Client: The target is reactive intermediate deaminase TdcF, from bacteria: MKREVVRVEPISTWLERWKAPASVVTCAGNMVFVSGLPPFDPATGEIAAGASIERQSELVMEQLKLCLVTAGASLDSVMKCNVFCTSAKHFATFNAVYARYFPKDPPTRIFVCIPEWTGPFDVEIDCIAMV

The starting nanobody, numbered sequentially, is: QVKLEESGGGLVQAGGSLRLSCAASGRTDGILSMGWFRQTPGKERELVAAIGWRSGSTHYADSVKGRFTISRDNAKSTVYLQMNSLKPEDTAVYYCAAIFWHSLFAYWGPGTQVTVSS

Predicted complex (target, then binder):
């Protein structure tokens, strides 16, 4: 199978400005891979540093949904999510937001807290989906 | 090559409605998704709405949720944007976009002006 890159606007543009060496979406066969992304503020294209955990969670979930839709997938076709955060204290707040996007038969998931990372944000999610 | 052509723009009073259409012609096999973006002078293009071509799944910008509806007609290779309860803030050039399987970039239409007067 050949790996293909899919641009997701405006996120691909924002990621390029941030100079992250990653594609927003890649596909091979019927598989779709969505990058872990910082929570971008859609009004400015900047990382939503200092936003509440609820707002950061909403932003990363909305970005995930946009990436899936753009790649021809949907939330219903997600097989796996990897969730990363800065503190276990965020678990309940993130889950409340997350459950709005996966209300029935949610995909497999890992939720992991990281002691350090370099970005000025607290939540990140990636996923694998099928078309 | 694919060609995108928008129509349905124009002048409308606040509170009114417009329906935009974007027809894709040429090589239309392999469309993954289509969508609408808008741009005002001096600002970045912003997402308005997107639709997955096969799935029909939709995504909307917060500023238009509940007022705008994206839909598609796969047989006509056409995407629509129904815009209700229009506000002066919706004034912009609206661009149709398409993403194809195996494509490294989005394809864009030439844009159509929407002007909402108070």
């Amino acid at each position: 199978m050949k790996r293909e890159v899919v641009r997701v606007e405006p996120i691909s543009t924002w990621l390029e400005r941030w100079k992250a060496p990653a594609s927003v979406v890649t596909c091979a066969g019927n598989m779709v891979f969505v990058s872990g992304l910082p929570p971008f503020d859609p009004a400015t294209g900047e990382i939503a540093a200092g936003a509440s955990i609820e707002r950061q969670s909403e932003l990363v979930m909305e970005q995930l949904k946009l990436c899936l839709v753009t790649a021809g997938a949907s939330l219903d076709s997600v097989m796996k999510c990897n969730v990363f955060c800065t503190s276990a204290k965020h678990f309940a707040t993130f889950n409340a937001v997350y459950a709005r996007y996966f209300p029935k038969d949610p995909p497999t998931r890992i939720f992991v807290c990281i002691p350090e990372w370099t970005g000025p944000f607290d939540v990140e999610i990636d996923c694998i989906a099928m078309v | 090559q694919v060609k995108l052509e928008e129509s349905g723009g124009g002048l409308v009073q606040a509170g009114g409605s417009l329906r935009l259409s974007c027809a894709a012609s040429g090589r239309t096999d392999g469309i993954l998704s289509m969508g609408w973006f808008r741009q005002t002078p001096g600002k970045e293009r912003e997402l308005v709405a997107a639709i997955g071509w096969r799935s029909g799944s939709t995504h909307y910008a917060d500023s238009v949720k509940g007022r705008f509806t994206i839909s598609r007609d796969n047989a006509k290779s056409t995407v629509y944007l129904q815009m209700n309860s229009l506000k002066p803030e919706d004034t912009a050039v609206y661009y149709c976009a398409a993403i194809f399987w195996h494509s490294l970039f989005a394809y864009w239409g030439p844009g159509t002006q929407v002007t909402v007067s108070s």

Where does it sit?

Consultant: Across a strand carrying target Glu4 to Val6, a helix carrying target Glu62 to Ala71, and neighbouring residues. All structures and binding effects here are predicted, not measured. Each round mutates the parent, the best nanobody so far.

Client: First come valine in place of Leu32 and aspartate in place of Ser33, in CDR1. The leucine rests on target Val6 and Ala71; the serine hydrogen-bonds to target Thr70's backbone. Should this variant bind worse?

Consultant: Yes, it is predicted to bind worse, with no reliable placement on the target. Either mutation could be responsible.

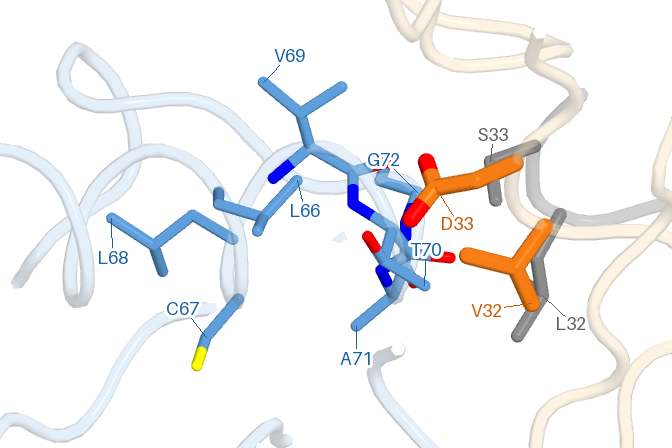
Val32 and Asp33 overlaid on the parent's pose near target Thr70 and Ala71, with old side chains gray, new ones orange and target residues blue. Here and below, any dashes link polar atoms that lie close in one sampled model; the description keeps to bonds found in a majority of the models.

Client: Explain what glutamate in place of Ser33 does alone to that partner of target Thr70.

Consultant: It impairs predicted binding, leaving the pose uncertain. Serine's hydroxyl can donate a hydrogen bond to a backbone carbonyl, which a carboxylate would probably repel.

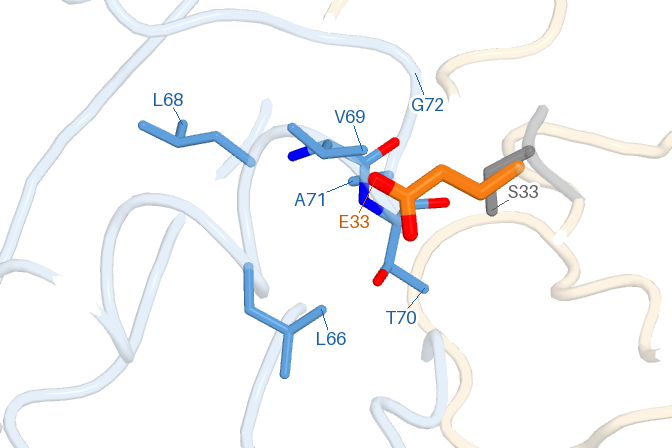
Glu33 overlaid on the parent's pose near target Val69 and Thr70.

Client: In CDR3, His102 hydrogen-bonds to target Glu4, and Ser103 grazes target Val5 and Val6. Is methionine in place of His102, with glycine in place of Ser103, stronger, weaker or unchanged?

Consultant: Weaker, as modelled, with no dependable pose. Losing a polar side chain or loosening the loop might each hurt.

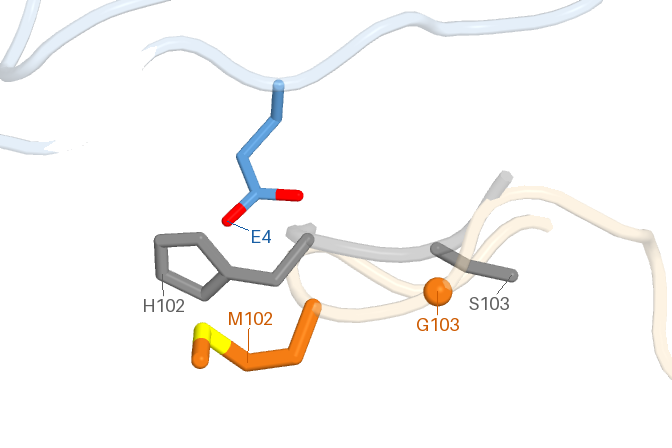
Met102 and Gly103 with target Glu4.

Client: Does aspartate in place of Ser57, a CDR2 residue brushing target Val69, Ala73 and Ser74, weaken or strengthen binding?

Consultant: It strengthens predicted binding and joins the parent. The aspartate makes the same faint contacts, while binder His59 stops packing on target Glu62, so the contacts don't explain the gain.

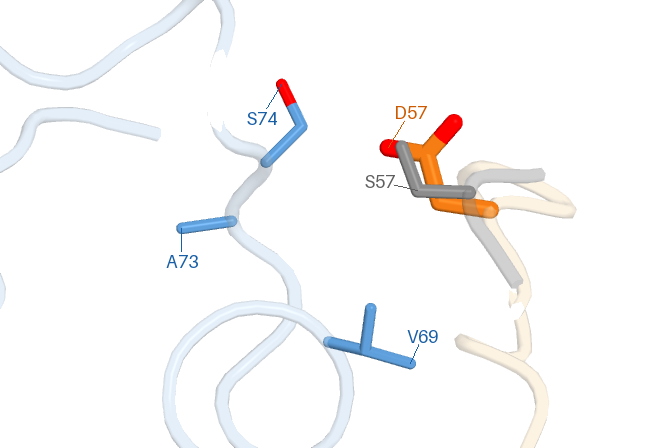
Asp57 with target Val69, Ala73 and Ser74.

Client: Leu32 now lies against target Val6, Thr70 and Ala71. With methionine in place of Leu32, would the complex be more or less stable?

Consultant: Much less stable, by prediction, with no convincing pose. Hydrophobic character alone apparently isn't enough here.

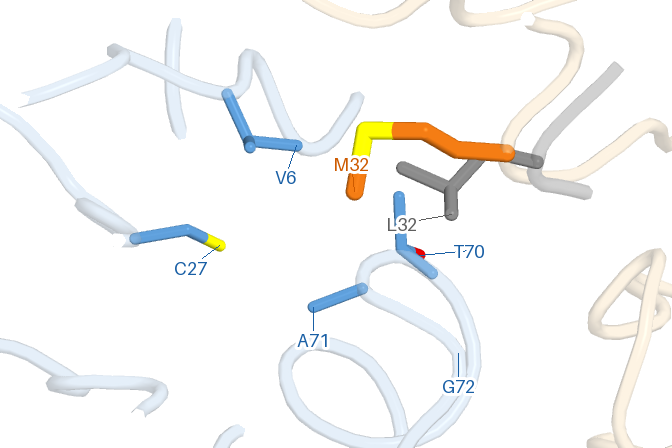
Met32 with target Val6, Cys27 and Ala71.

Client: Should histidine in place of Leu32, facing the same patch, bind worse than the parent?

Consultant: Yes, far worse in the model, and its placement is unclear. A short, rigid polar ring may fit this largely nonpolar patch badly.

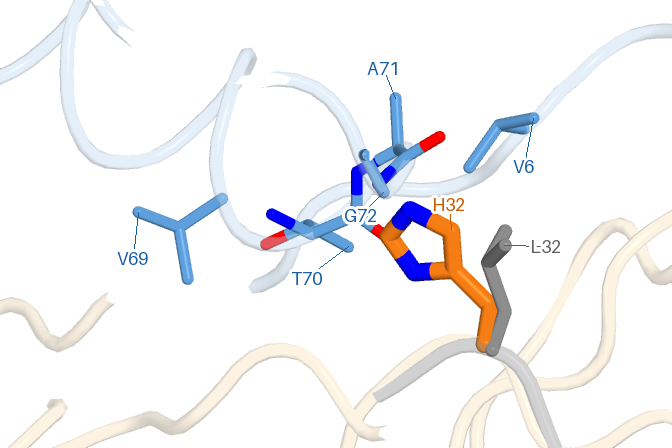
His32 overlaid on the parent's pose near target Val6 and Ala71.

Client: What does tryptophan in place of Ile51 do? That CDR2 isoleucine only skims target Val69.

Consultant: It severely impairs computed binding, and no clear pose emerges. This position usually points into the nanobody's core, so the bulk may distort CDR2.

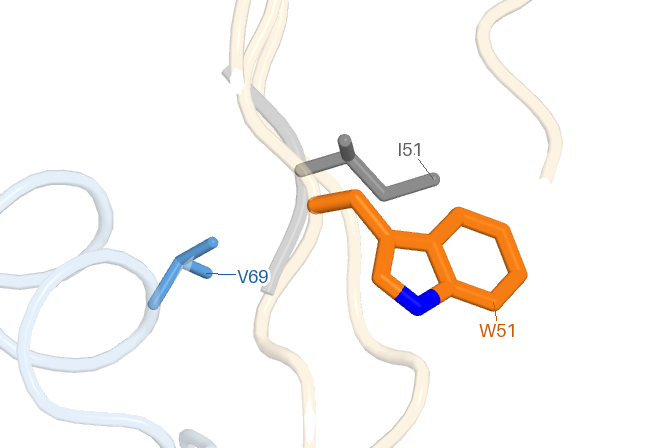
Trp51 with target Val69.

Client: Sort methionine in place of His102, this time alone, at the contact with target Glu4: stronger, weaker or no change?

Consultant: Much weaker, in prediction, without a trustworthy pose. It does harm without the glycine, plausibly because methionine's side chain cannot replace histidine's hydrogen bond.

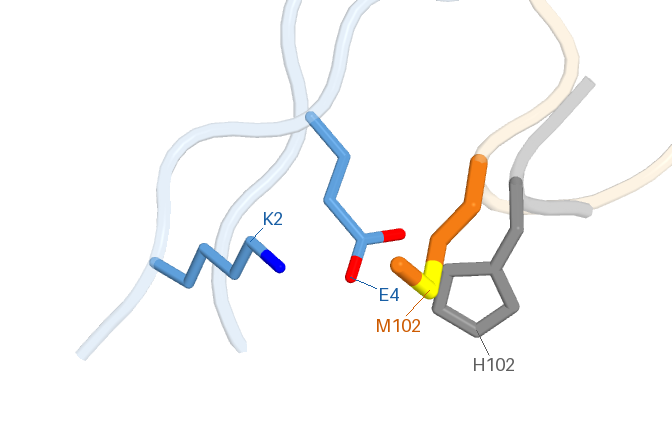
Met102 with target Lys2 and Glu4.

Client: On the Asp57 parent, Ser33 still bonds to target Thr70. Does glutamate in place of Ser33 weaken or strengthen binding here?

Consultant: It greatly weakens predicted binding, again leaving the pose unresolved. A longer, negative side chain seems ill suited to this end of the helix.

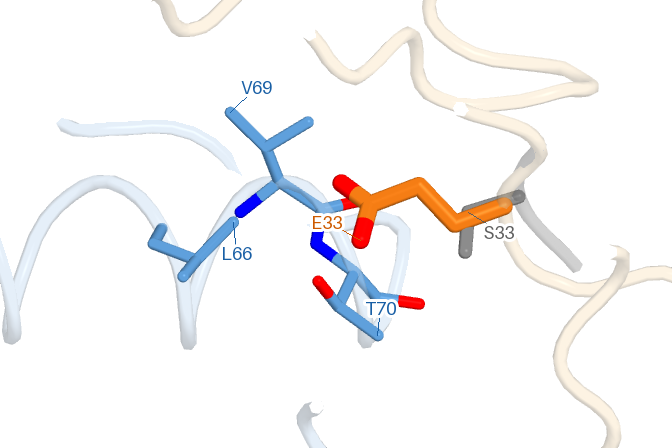
Glu33 overlaid on the parent's pose near target Leu66, Val69 and Thr70.

Client: Leu104 in CDR3 lightly touches target Val5 and Arg7. Would phenylalanine in place of Leu104 make the complex more or less stable?

Consultant: Less stable, as computed, with no firm placement. The ring may sit awkwardly along the strand, though such light contacts explain little.

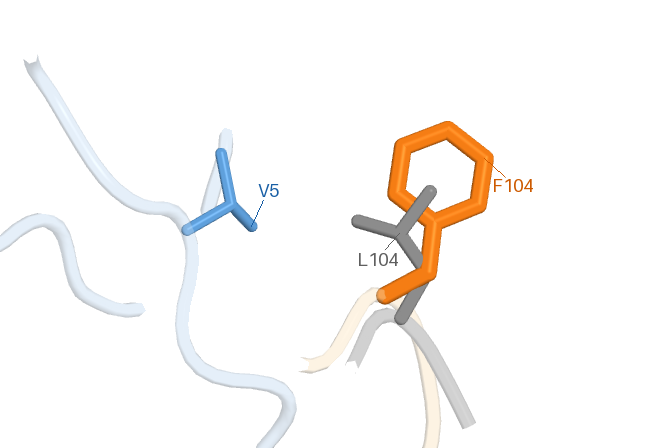
Phe104 with target Val5.

Client: Should we expect worse binding from phenylalanine in place of Leu32, against target Val6, Thr70 and Ala71?

Consultant: Yes, far worse is expected, and the pose is doubtful. A broad, rigid ring probably cannot fit where leucine does.

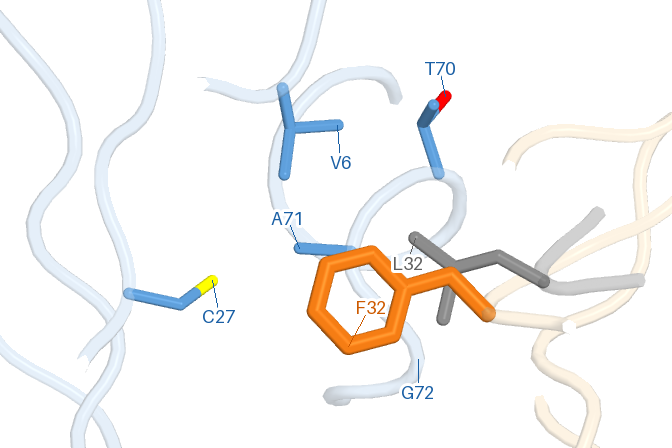
Phe32 with target Val6, Cys27 and Ala71.

Client: Explain the effect of leucine in place of Gly52, in CDR2, which just reaches target Val69.

Consultant: It sharply impairs modelled binding, with no credible pose. Glycine likely lets the loop approach the helix, leaving little room for a large side chain.

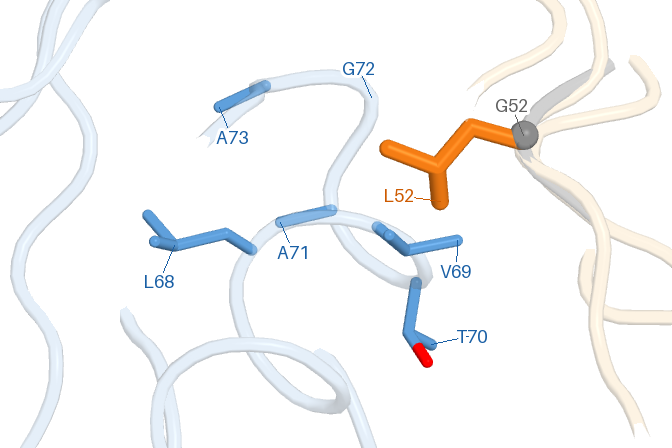
Leu52 overlaid on the parent's pose near target Val69 and Thr70.

Client: Phe105 in CDR3 grazes target Arg7. Which bin takes proline in place of Phe105: stronger, weaker or no change?

Consultant: Stronger, by prediction, so it is carried forward. Proline also only grazes target Arg7, but binder Ser103 gains a backbone-to-backbone hydrogen bond with target Val5, while binder His102 loses its packing on target Glu4. Proline may hold the loop in a shape that pairs with the strand.

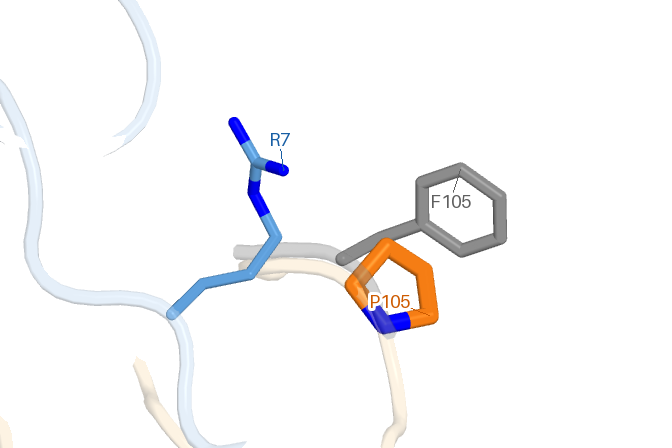
Pro105 with target Arg7.

Client: Next are arginine in place of Ile31, which has no lasting target contact, and lysine in place of Trp101, which leans on target Cys27. Do they weaken or strengthen binding?

Consultant: They strengthen it in the model, and both stay. Arg31 has no lasting contact either, and Lys101 brushes target Glu4 and Gly29. Binder His102 packs on target Glu4 again, and binder Thr58 regains a backbone hydrogen bond to target Lys65. Positive charge near the glutamate may help, but neither mutation can be credited separately.

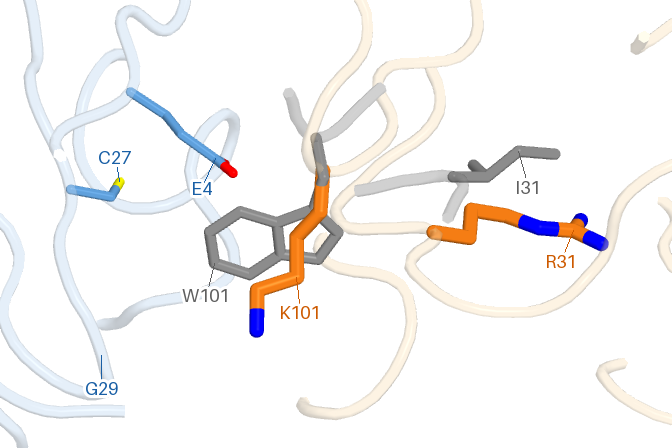
Arg31 and Lys101 with target Glu4, Cys27 and Gly29.

Client: Gly52 skims target Val69, and Asp57 now hydrogen-bonds to target Ser74. With phenylalanine in place of Gly52 and tryptophan in place of Asp57, is the complex more or less stable?

Consultant: Far less stable, as predicted, with no settled pose. Crowding at position 52 would fit the leucine result, but losing the aspartate could matter too.

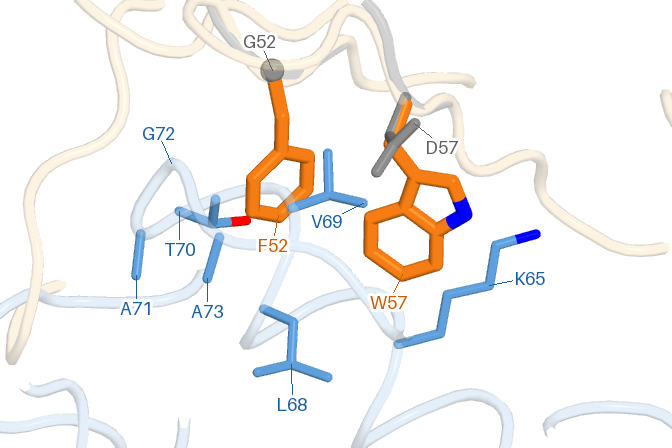
Phe52 and Trp57 overlaid on the parent's pose near target Val69 and Ala73.

Client: Should aspartate in place of Thr58, whose backbone bonds to target Lys65, bind worse?

Consultant: No, predicted binding is about the same, and the parent stands. The aspartate only brushes target Lys65 and Val69, without that bond or a salt bridge, suggesting the bond is dispensable.

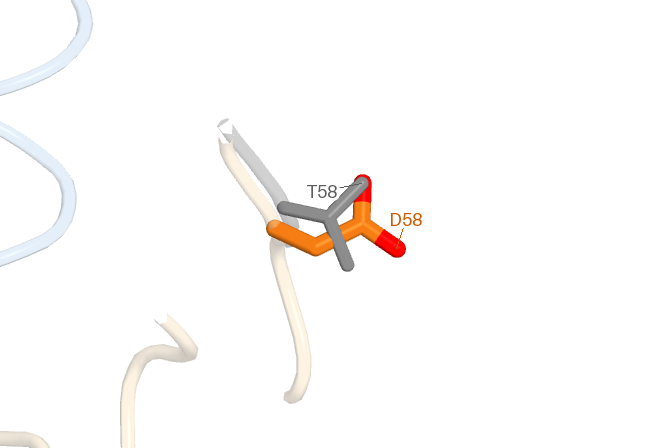
Asp58, with no target residue close enough to be drawn.

Client: What does arginine in place of Leu32, now resting on target Val6 and Ala71, do to binding?

Consultant: It enhances predicted binding and is kept. Arginine packs on target Val6, Cys27 and Ala71, forms a salt bridge with target Glu4, and hydrogen-bonds to target Ala71's backbone. Its stem apparently does leucine's job while its charged tip adds a pairing unavailable to the other replacements, though those had earlier parents.

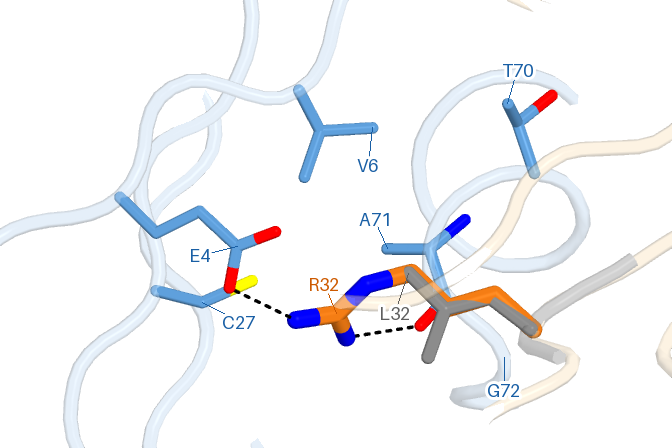
Arg32 with target Glu4, Val6, Cys27 and Ala71.

Client: Which design is best overall?

Consultant: That one, with Arg31, Arg32, Asp57, Lys101 and Pro105. It is predicted to bind far better than the start, with a confidently modelled interface: QVKLEESGGGLVQAGGSLRLSCAASGRTDGRRSMGWFRQTPGKERELVAAIGWRSGDTHYADSVKGRFTISRDNAKSTVYLQMNSLKPEDTAVYYCAAIFKHSLPAYWGPGTQVTVSS

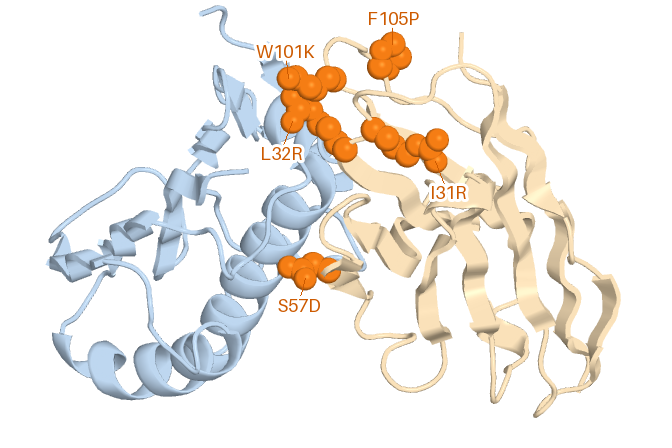
The final complex, with the target pale blue, the binder pale orange and the mutated side chains as orange spheres.

Client: So what does this target want from a binder?

Consultant: The predictions favor arginine at binder position 32, spanning the nonpolar patch and target Glu4, and a small hydrogen-bond donor at 33 for target Thr70. Along the strand, they favor His102 against target Glu4 and Leu104 against target Val5, followed by Pro105. In CDR2, they favor Gly52, and Asp57 beside target Ser74. Arg31 and Lys101 are supported only as a pair.

Other modelled contacts go untested: binder Glu44, Asp62 and Lys65 form salt bridges with target Arg17, Arg55 and Glu62 respectively, binder His59 hydrogen-bonds to target Glu62, and binder Phe37 and Leu47 pack on target Glu9 and Leu66.

The predictions disfavor glutamate at binder position 33, methionine, histidine or phenylalanine at 32, methionine at 102, and added bulk at 51, 52 or 104.